The starting design is a nanobody (VHH) that sits against helices and adjoining loops of its target, a CRM domain-containing protein from the Terrabacteria group. All structures and effects described here are computed, with each effect reflecting a modelled interface score, and none has been confirmed by experiment.

The target sequence is: MLTTKQKCELRSLAQTIKPVFQIGKEGITENMARDILAYLNKNELMKISILQNCSLTKEEATSELEALDITVVQKIGRQLVCYKQSDNAKKPIIFEK

The starting nanobody sequence is: QVQLVESGGGVVQPGRSLRLSCAASGFASGLFAMGWYRQAPGKQRELVASIKIVTGDTNYADSVKGRFTISRDNSKNTMYLQMNSLKPEDTAVYYCAKGKDFGDGDALYWGQGTQVTVSS

Predicted complex (target, then binder):
């Protein structure tokens, strides 16, 4: 769905974003998943960090986020940049063609 | 680390109803789907109904649409299958399952199964 150019645009937008969720020892719980989806419904783009006490790899966390129809567009250190298009976003991200 | 315990199976006459329960315990990351499978003797296990825990979206096999209803009580971590207008072809062992989603390649956690027998 996302082109390479669109992923680059998202990565650029994400450079100044701070993580809004931290995945800890329990991984991505049902409650965290609800909060993540609610956040993306309003914001479309976020960072999430994987805490040092978490046993999930970036690849495992990505797979779990993708099961929620979330796209991971960048993996940097222990952070994931996540995108989900939303018709309800406060400031929708508009891609160049 | 996830345990699933089914209950509510039994022997009933055609046209009657049963309600299956699946109590889930334990914890594992990223398990956002639950559902019911069934397996009749000599047949492959088939998906009957599923629910996405976070969104509430449901899906049903064509053979049970309109007769079966899946639901979940989040406060008790218990999933239910209400089975109405039961037919002899519904006879099977019913298994509760939980996983990331019910797509290819991902492991599912399974219960031990509960027998449902529909006969006159």
């Amino acid at each position: 769905m996302l082109t390479t150019k669109q992923k680059c645009e998202l990565r650029s937008l994400a450079q100044t974003i701070k993580p809004v969720f931290q995945i800890g020892k329990e991984g991505i719980t049902e409650n965290m998943a609800r909060d993540i989806l609610a956040y993306l419904n309003k914001n479309e783009l976020m960072k999430i960090s994987i805490l040092q006490n978490c046993s999930l790899t970036k690849e495992e966390a990505t797979s779990e986020l993708e099961a929620l129809d979330i796209t991971v567009v960048q993996k940097i250190g222990r952070q994931l940049v996540c995108y989900k298009q939303s018709d309800n976003a406060k400031k929708p991200i508009i891609f160049e063609k | 680390q996830v345990q699933l315990v089914e209950s509510g199976g039994g022997v009933v006459q055609p046209g009657r109803s049963l309600r299956l329960s699946c109590a889930a315990s334990g914890f594992a990351s990223g398990l956002f789907a639950m559902g019911w499978y069934r397996q009749a003797p000599g047949k492959q296990r088939e998906l009957v109904a599923s629910i996405k825990i976070v969104t509430g979206d449901t899906n049903y096999a064509d053979s049970v649409k309109g007769r079966f209803t899946i639901s979940r009580d989040n406060s008790k971590n218990t999933m239910y299958l209400q089975m109405n207008s039961l037919k002899p072809e519904d006879t099977a062992v019913y298994y509760c399952a939980k996983g990331k989603d019910f797509g290819d390649g991902d492991a599912l956690y399974w219960g031990q199964g509960t027998q449902v027998t529909v006969s006159s």

Numbering runs sequentially along each chain and follows no antibody scheme. In the binder's CDR1, Phe27 rests on target Glu26 and Thr29, Ser29 hydrogen bonds to target Glu64 and the Ile28 backbone, and Gly30 also bonds to that backbone. Binder Phe32 lies against target Ile28, Ala33 and Leu68. In CDR2, Ile53 meets target Glu30, and Val54 meets target Ala33 and Arg34. Framework Arg72 forms a salt bridge with target Glu30, though it also lies near the like charge of Arg34. From CDR3, Lys100 reaches target Ser63, Glu64 and Ala67. Each mutant is made from, and compared with, the best design so far, called the parent sequence.

What happens when A28G removes a methyl group from CDR1? The mutation is predicted to be neutral and is not kept. Binder Ala28 has no consistent contact, and glycine only grazes target Glu26 and Ile28. Other contacts shift, perhaps offsetting one another: binder Lys100, for example, trades its contacts with target Ser63 and Ala67 for a salt bridge to Glu64.

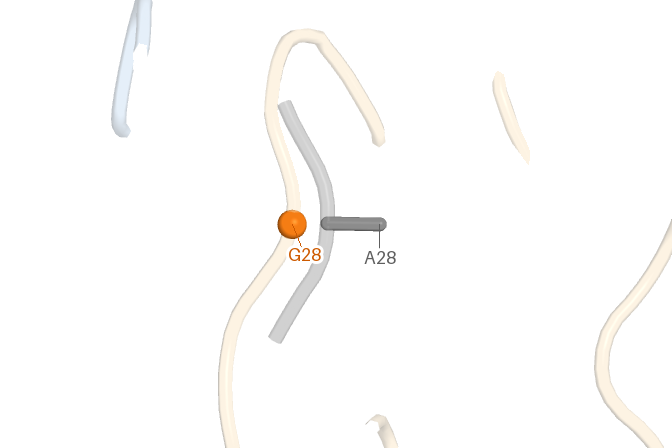
A28G is shown with no target residue near enough to draw; in the close-ups, old side chains are gray, new ones orange and target residues blue. These views use one predicted model apiece and draw its polar contacts as dashes; the text follows the consensus of the predictions, so the two can differ.

How does CDR2 respond to I53D? This mutant scores far below the parent sequence. Binder Ile53 lies against target Glu30, so aspartate would plausibly bring two negative charges together while removing nonpolar surface. That remains an inference, because the mutant cannot be placed reliably on the target.

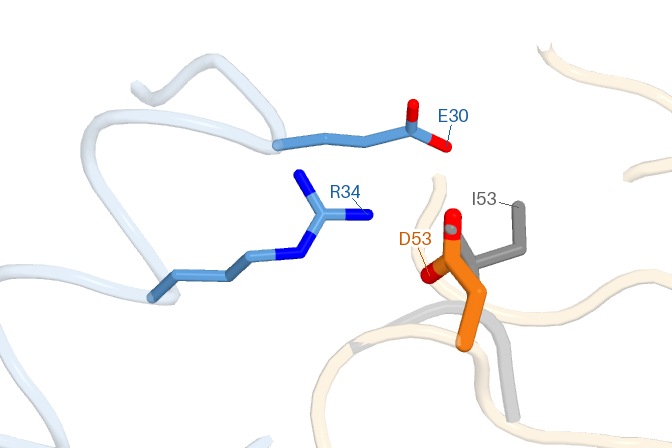
I53D is shown with target Glu30 and Arg34.

What do two aromatic residues in CDR3, K100F+D101W, do? Together they are predicted to destabilize the complex greatly. Binder Lys100 hydrogen bonds to target Ser63 and lies along Glu64 and Ala67, while binder Asp101 just brushes Ala67. Bulky rings may fit poorly against this partly polar helix, but no dependable arrangement emerges, and neither mutation can be blamed alone.

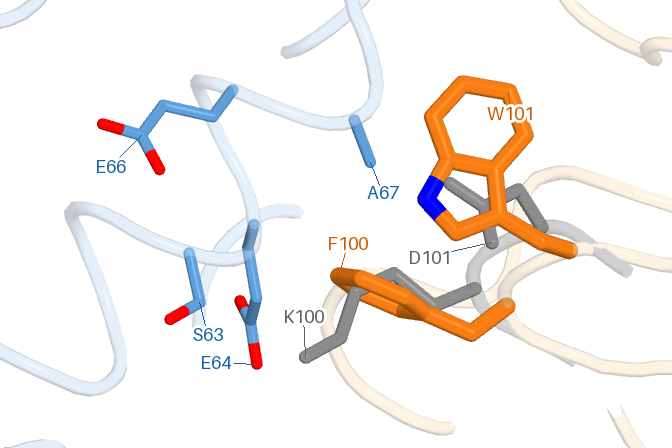
K100F+D101W appears beside target Ser63, Glu64, Glu66 and Ala67.

How does F32V, a smaller hydrophobic residue in CDR1, compare? It is computed to be highly unfavorable. The binder's Phe32 ring covers a nonpolar patch formed by target Ile28, Ala33 and Leu68. Valine is probably too short to span that patch, although the mutant's position is too uncertain to assign new contacts.

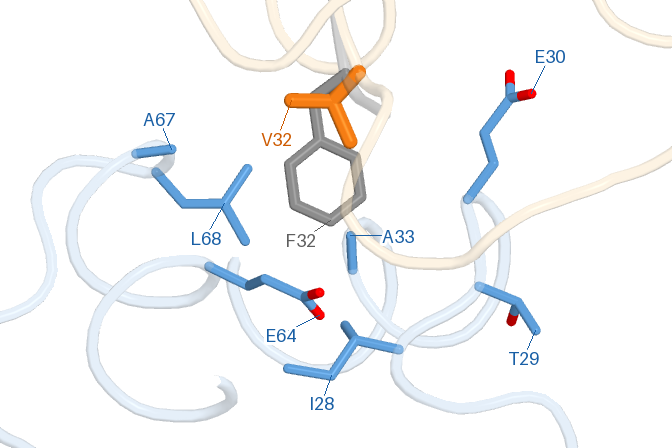
F32V is laid onto the earlier design's pose, with target Ile28, Thr29, Glu30, Ala33, Glu64, Ala67 and Leu68.

What follows from enlarging two CDR1 residues with G30M+F32Y? The pair is far inferior by the score, and its placement is unresolved. Methionine adds bulk where binder Gly30 bonds backbone to backbone with target Ile28, and tyrosine brings a hydroxyl toward the nonpolar patch. Either change could be responsible.

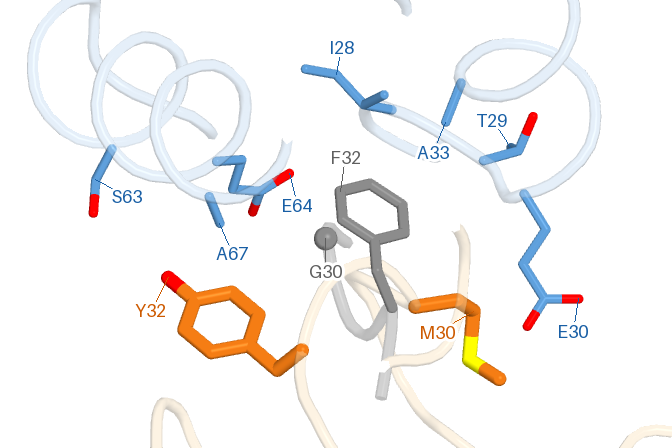
G30M+F32Y is shown among target residues including Ile28, Glu30, Ala33 and Glu64.

Where does G30Y+I53L, which alters both CDR1 and CDR2, rank? It scores far below the parent sequence, with no trustworthy model of the complex. Tyrosine may crowd the binder's approach to target Ile28, while leucine reshapes the side chain next to target Glu30. This mutant cannot separate the two effects.

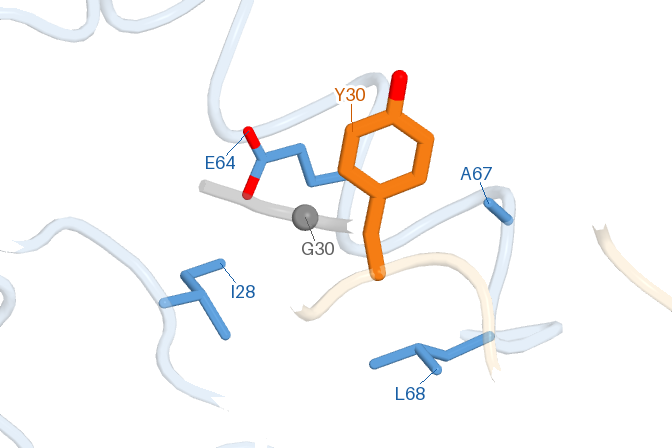
G30Y is shown with target Ile28, Glu64, Ala67 and Leu68.

And what does G30H do by itself? It is predicted to be strongly deleterious, again leaving the binding geometry uncertain. Here the loss traces to binder position 30 alone. Together with the methionine and tyrosine mutants, it suggests that the close backbone approach to target Ile28 leaves no room for a large side chain.

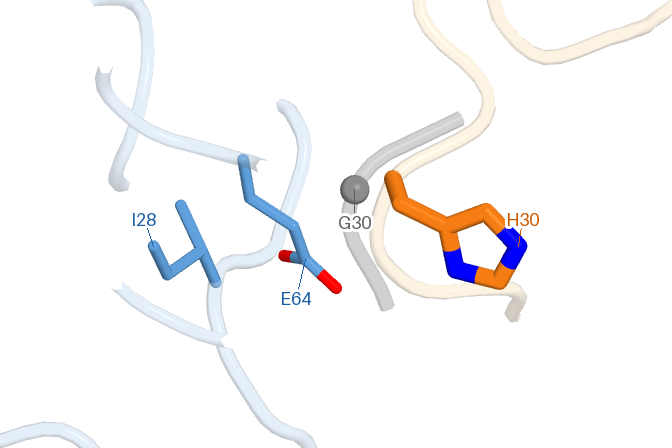
G30H appears with target Ile28 and Glu64.

What is the effect of A107P in CDR3? It is predicted to stabilize the complex, and this mutant becomes the parent sequence. Neither alanine nor proline makes lasting contact with the target, so contacts do not explain the gain. Proline restricts backbone motion and might help hold the loop in a useful shape.

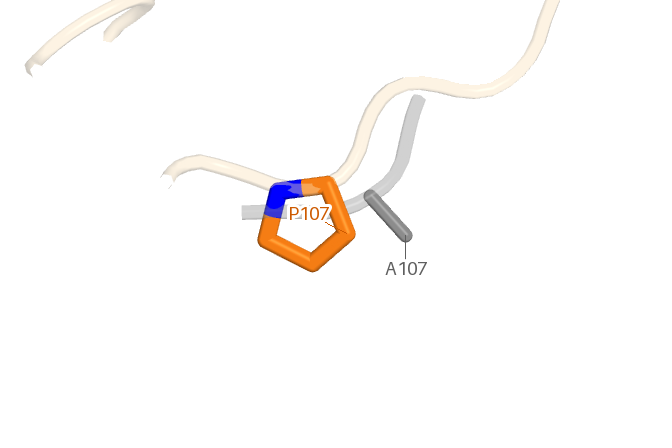
A107P is shown with no target residue close enough to draw.

How does swapping two CDR3 residues, K98L+L108K, turn out? The mutant scores above the parent sequence, and both mutations are carried forward. Neither position engages the target steadily before or after, but binder Lys100 now packs against target Ser63 as well as hydrogen bonding to it. An indirect adjustment of the loop is plausible, with no way to credit either mutation separately.

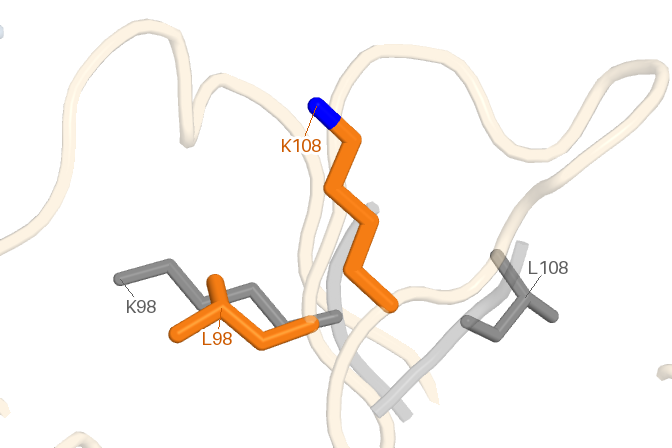
K98L+L108K is shown with no target residue within drawing range.

What does I53L do as a single mutation? It is predicted to be beneficial and joins the parent sequence. Where isoleucine packs against target Glu30, leucine only skims Glu30 and Arg34, but neighboring binder Lys52 gains a salt bridge to target Asp69. The benefit may come from how CDR2 settles as a whole. The result also points to tyrosine as the likelier problem in G30Y+I53L, although the background has since changed.

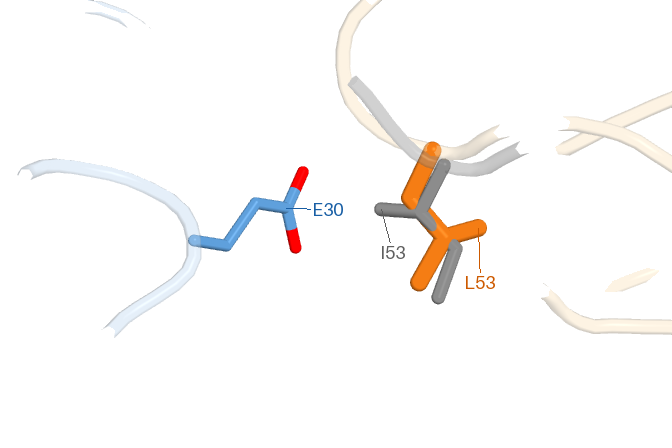
I53L is shown beside target Glu30.

How does a polar amide at the same position, L53N, fare? It is computed to be very unfavorable, so leucine stays. Asparagine packs against target Glu30 and hydrogen bonds to it, yet the bridge from binder Lys52 to target Asp69 disappears. A new hydrogen bond need not repay the cost of taking polar groups out of water. Considered alongside aspartate, this suggests that position 53 prefers a nonpolar side chain.

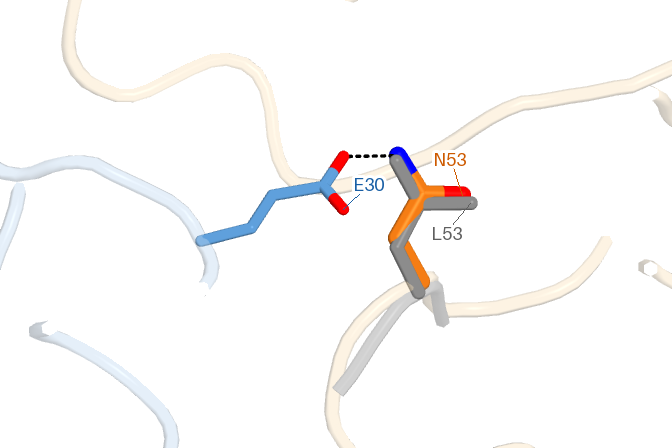
L53N is shown next to target Glu30.

What comes of D101L, which replaces a CDR3 charge with a hydrophobic group? The mutation is predicted to destabilize the complex substantially. Both aspartate and leucine rest on target Ala67, but the mutant loses a hydrogen bond that the parent sequence makes from the Gly30 backbone to target Glu64. The larger nonpolar residue may disturb the seating of CDR1.

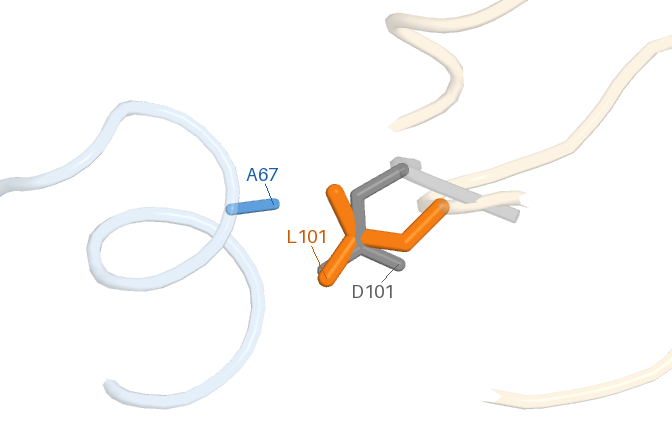
D101L appears with target Ala67.

What happens when F27A trims a ring from CDR1? The mutant is inferior by the score. Binder Phe27 leans on Glu26 in a target loop, whereas alanine keeps no regular contact. The ring seems to supply useful packing, though this loss is smaller than the one seen with F32V.

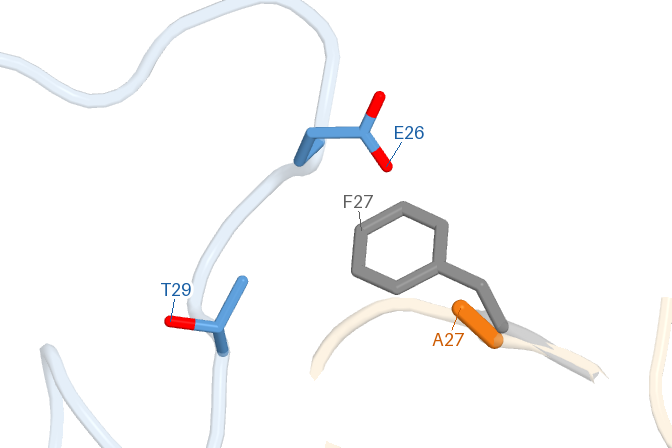
F27A is shown with target Glu26 and Thr29.

How does the shorter, uncharged side chain of K100T perform in CDR3? It scores about level with the parent sequence, which keeps lysine. Threonine gives up the hydrogen bond and packing with target Ser63 and only lightly touches Glu64 and Ala67. The bridge from binder Lys52 to target Asp69 also goes, so neither that bridge nor the Lys100 contacts appear indispensable.

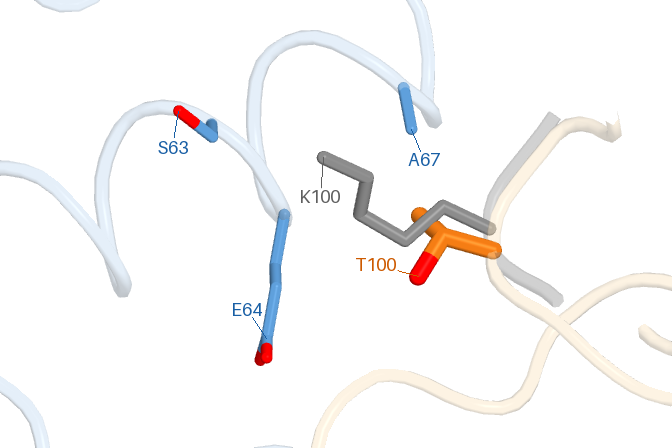
K100T is shown with target Ser63, Glu64 and Ala67.

What does F32V do in the current parent sequence? It is once more predicted to be strongly deleterious, and no reliable placement is found. Binder Phe32 by now contacts target Glu64 in addition to Ile28, Ala33 and Leu68. The mutations adopted in CDR2 and CDR3 evidently do not compensate for removing the ring.

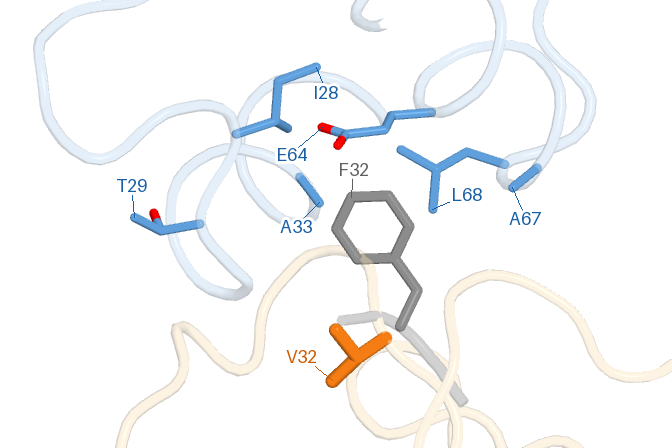
F32V is overlaid on the earlier design's pose, with target Ile28, Thr29, Ala33, Glu64, Ala67 and Leu68.

How does K100N compare with the parent sequence? It scores far below it. Of the lysine's contacts, asparagine retains only target Ala67, and binder Val54 loses its packing against target Leu37. Because threonine is tolerated, loss of charge or length alone cannot account for the drop. A wider shift of the binder is possible, but the contacts do not settle the cause.

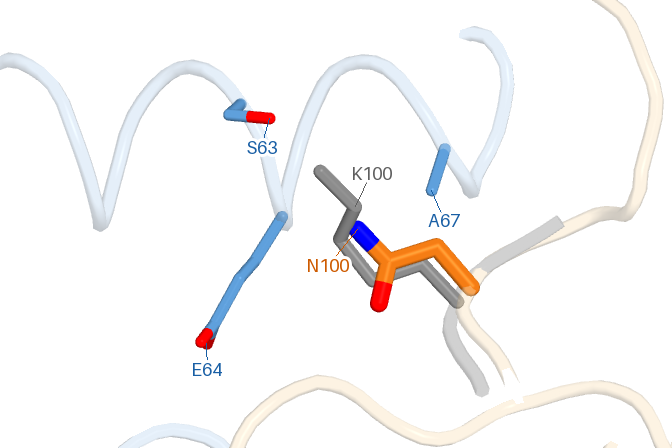
K100N appears beside target Ser63, Glu64 and Ala67.

What results from placing a ring in CDR2 with V54F? The change is computed to be neutral and is not adopted. Valine touches target Ala33, Arg34 and Leu37, and phenylalanine extends this to Glu30 and Leu68. Binder Lys108 gains a salt bridge to target Glu64, while binder Lys52 loses its bridge to Asp69. There appears to be room for a ring, but broader contact brings no net gain.

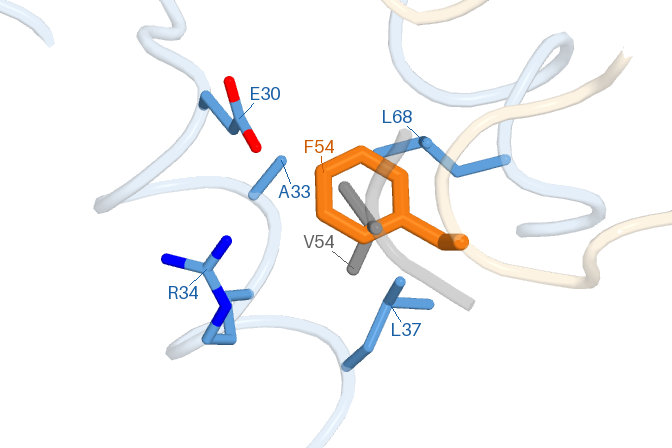
V54F is shown with target Glu30, Ala33, Arg34, Leu37 and Leu68.

What is the outcome of D101S, a small polar substitution in CDR3? It is predicted to be neutral, and aspartate remains. Serine rests on target Ala67 just as aspartate does. The negative charge therefore seems dispensable, and the penalty for leucine more likely reflects its bulk or nonpolar character.

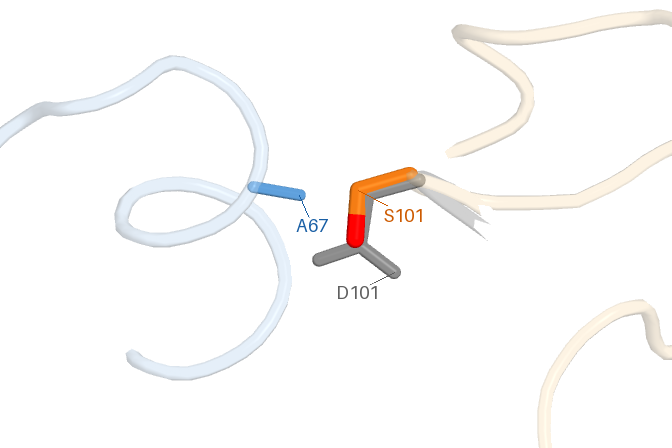
D101S is shown beside target Ala67.

The best design overall carries I53L+K98L+A107P+L108K and scores far above the starting design, with a confidently predicted interface. Its sequence is: QVQLVESGGGVVQPGRSLRLSCAASGFASGLFAMGWYRQAPGKQRELVASIKLVTGDTNYADSVKGRFTISRDNSKNTMYLQMNSLKPEDTAVYYCALGKDFGDGDPKYWGQGTQVTVSS

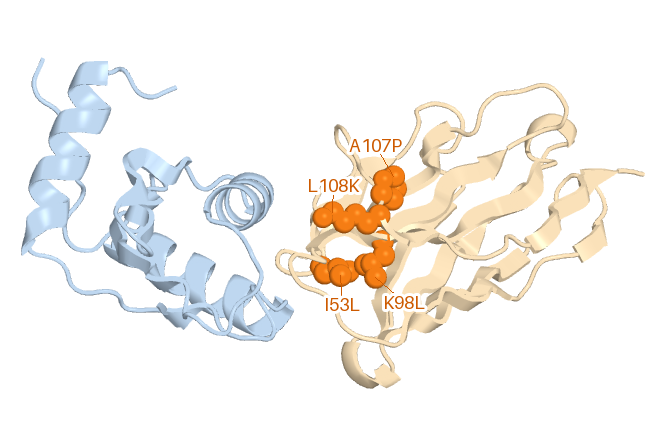
The whole final complex is shown with the target pale blue, the binder pale orange and the side chains that differ from the start as orange spheres.

The predictions favor a binder whose CDR1 fits closely against target Ile28 and the neighboring helices. That means glycine at binder position 30 for the backbone hydrogen bonds, phenylalanine at 32 over the nonpolar patch, and phenylalanine at 27 against target Glu26. Binder Ser29 and Arg72 supply polar contacts in both the starting and final designs, although no mutant tests them. In CDR2, the models prefer a nonpolar residue at 53, with leucine the best of those tried, and accept valine or phenylalanine at 54. In CDR3, they accept lysine or threonine at 100 and aspartate or serine at 101, and they favor Pro107 and the pairing of Leu98 with Lys108, apparently through indirect effects.

The changes to avoid in the binder, by these predictions, are a large side chain at 30, loss of the ring at 27 or 32, aspartate or asparagine at 53, asparagine at 100, leucine at 101, and aromatic residues at 100 and 101 together.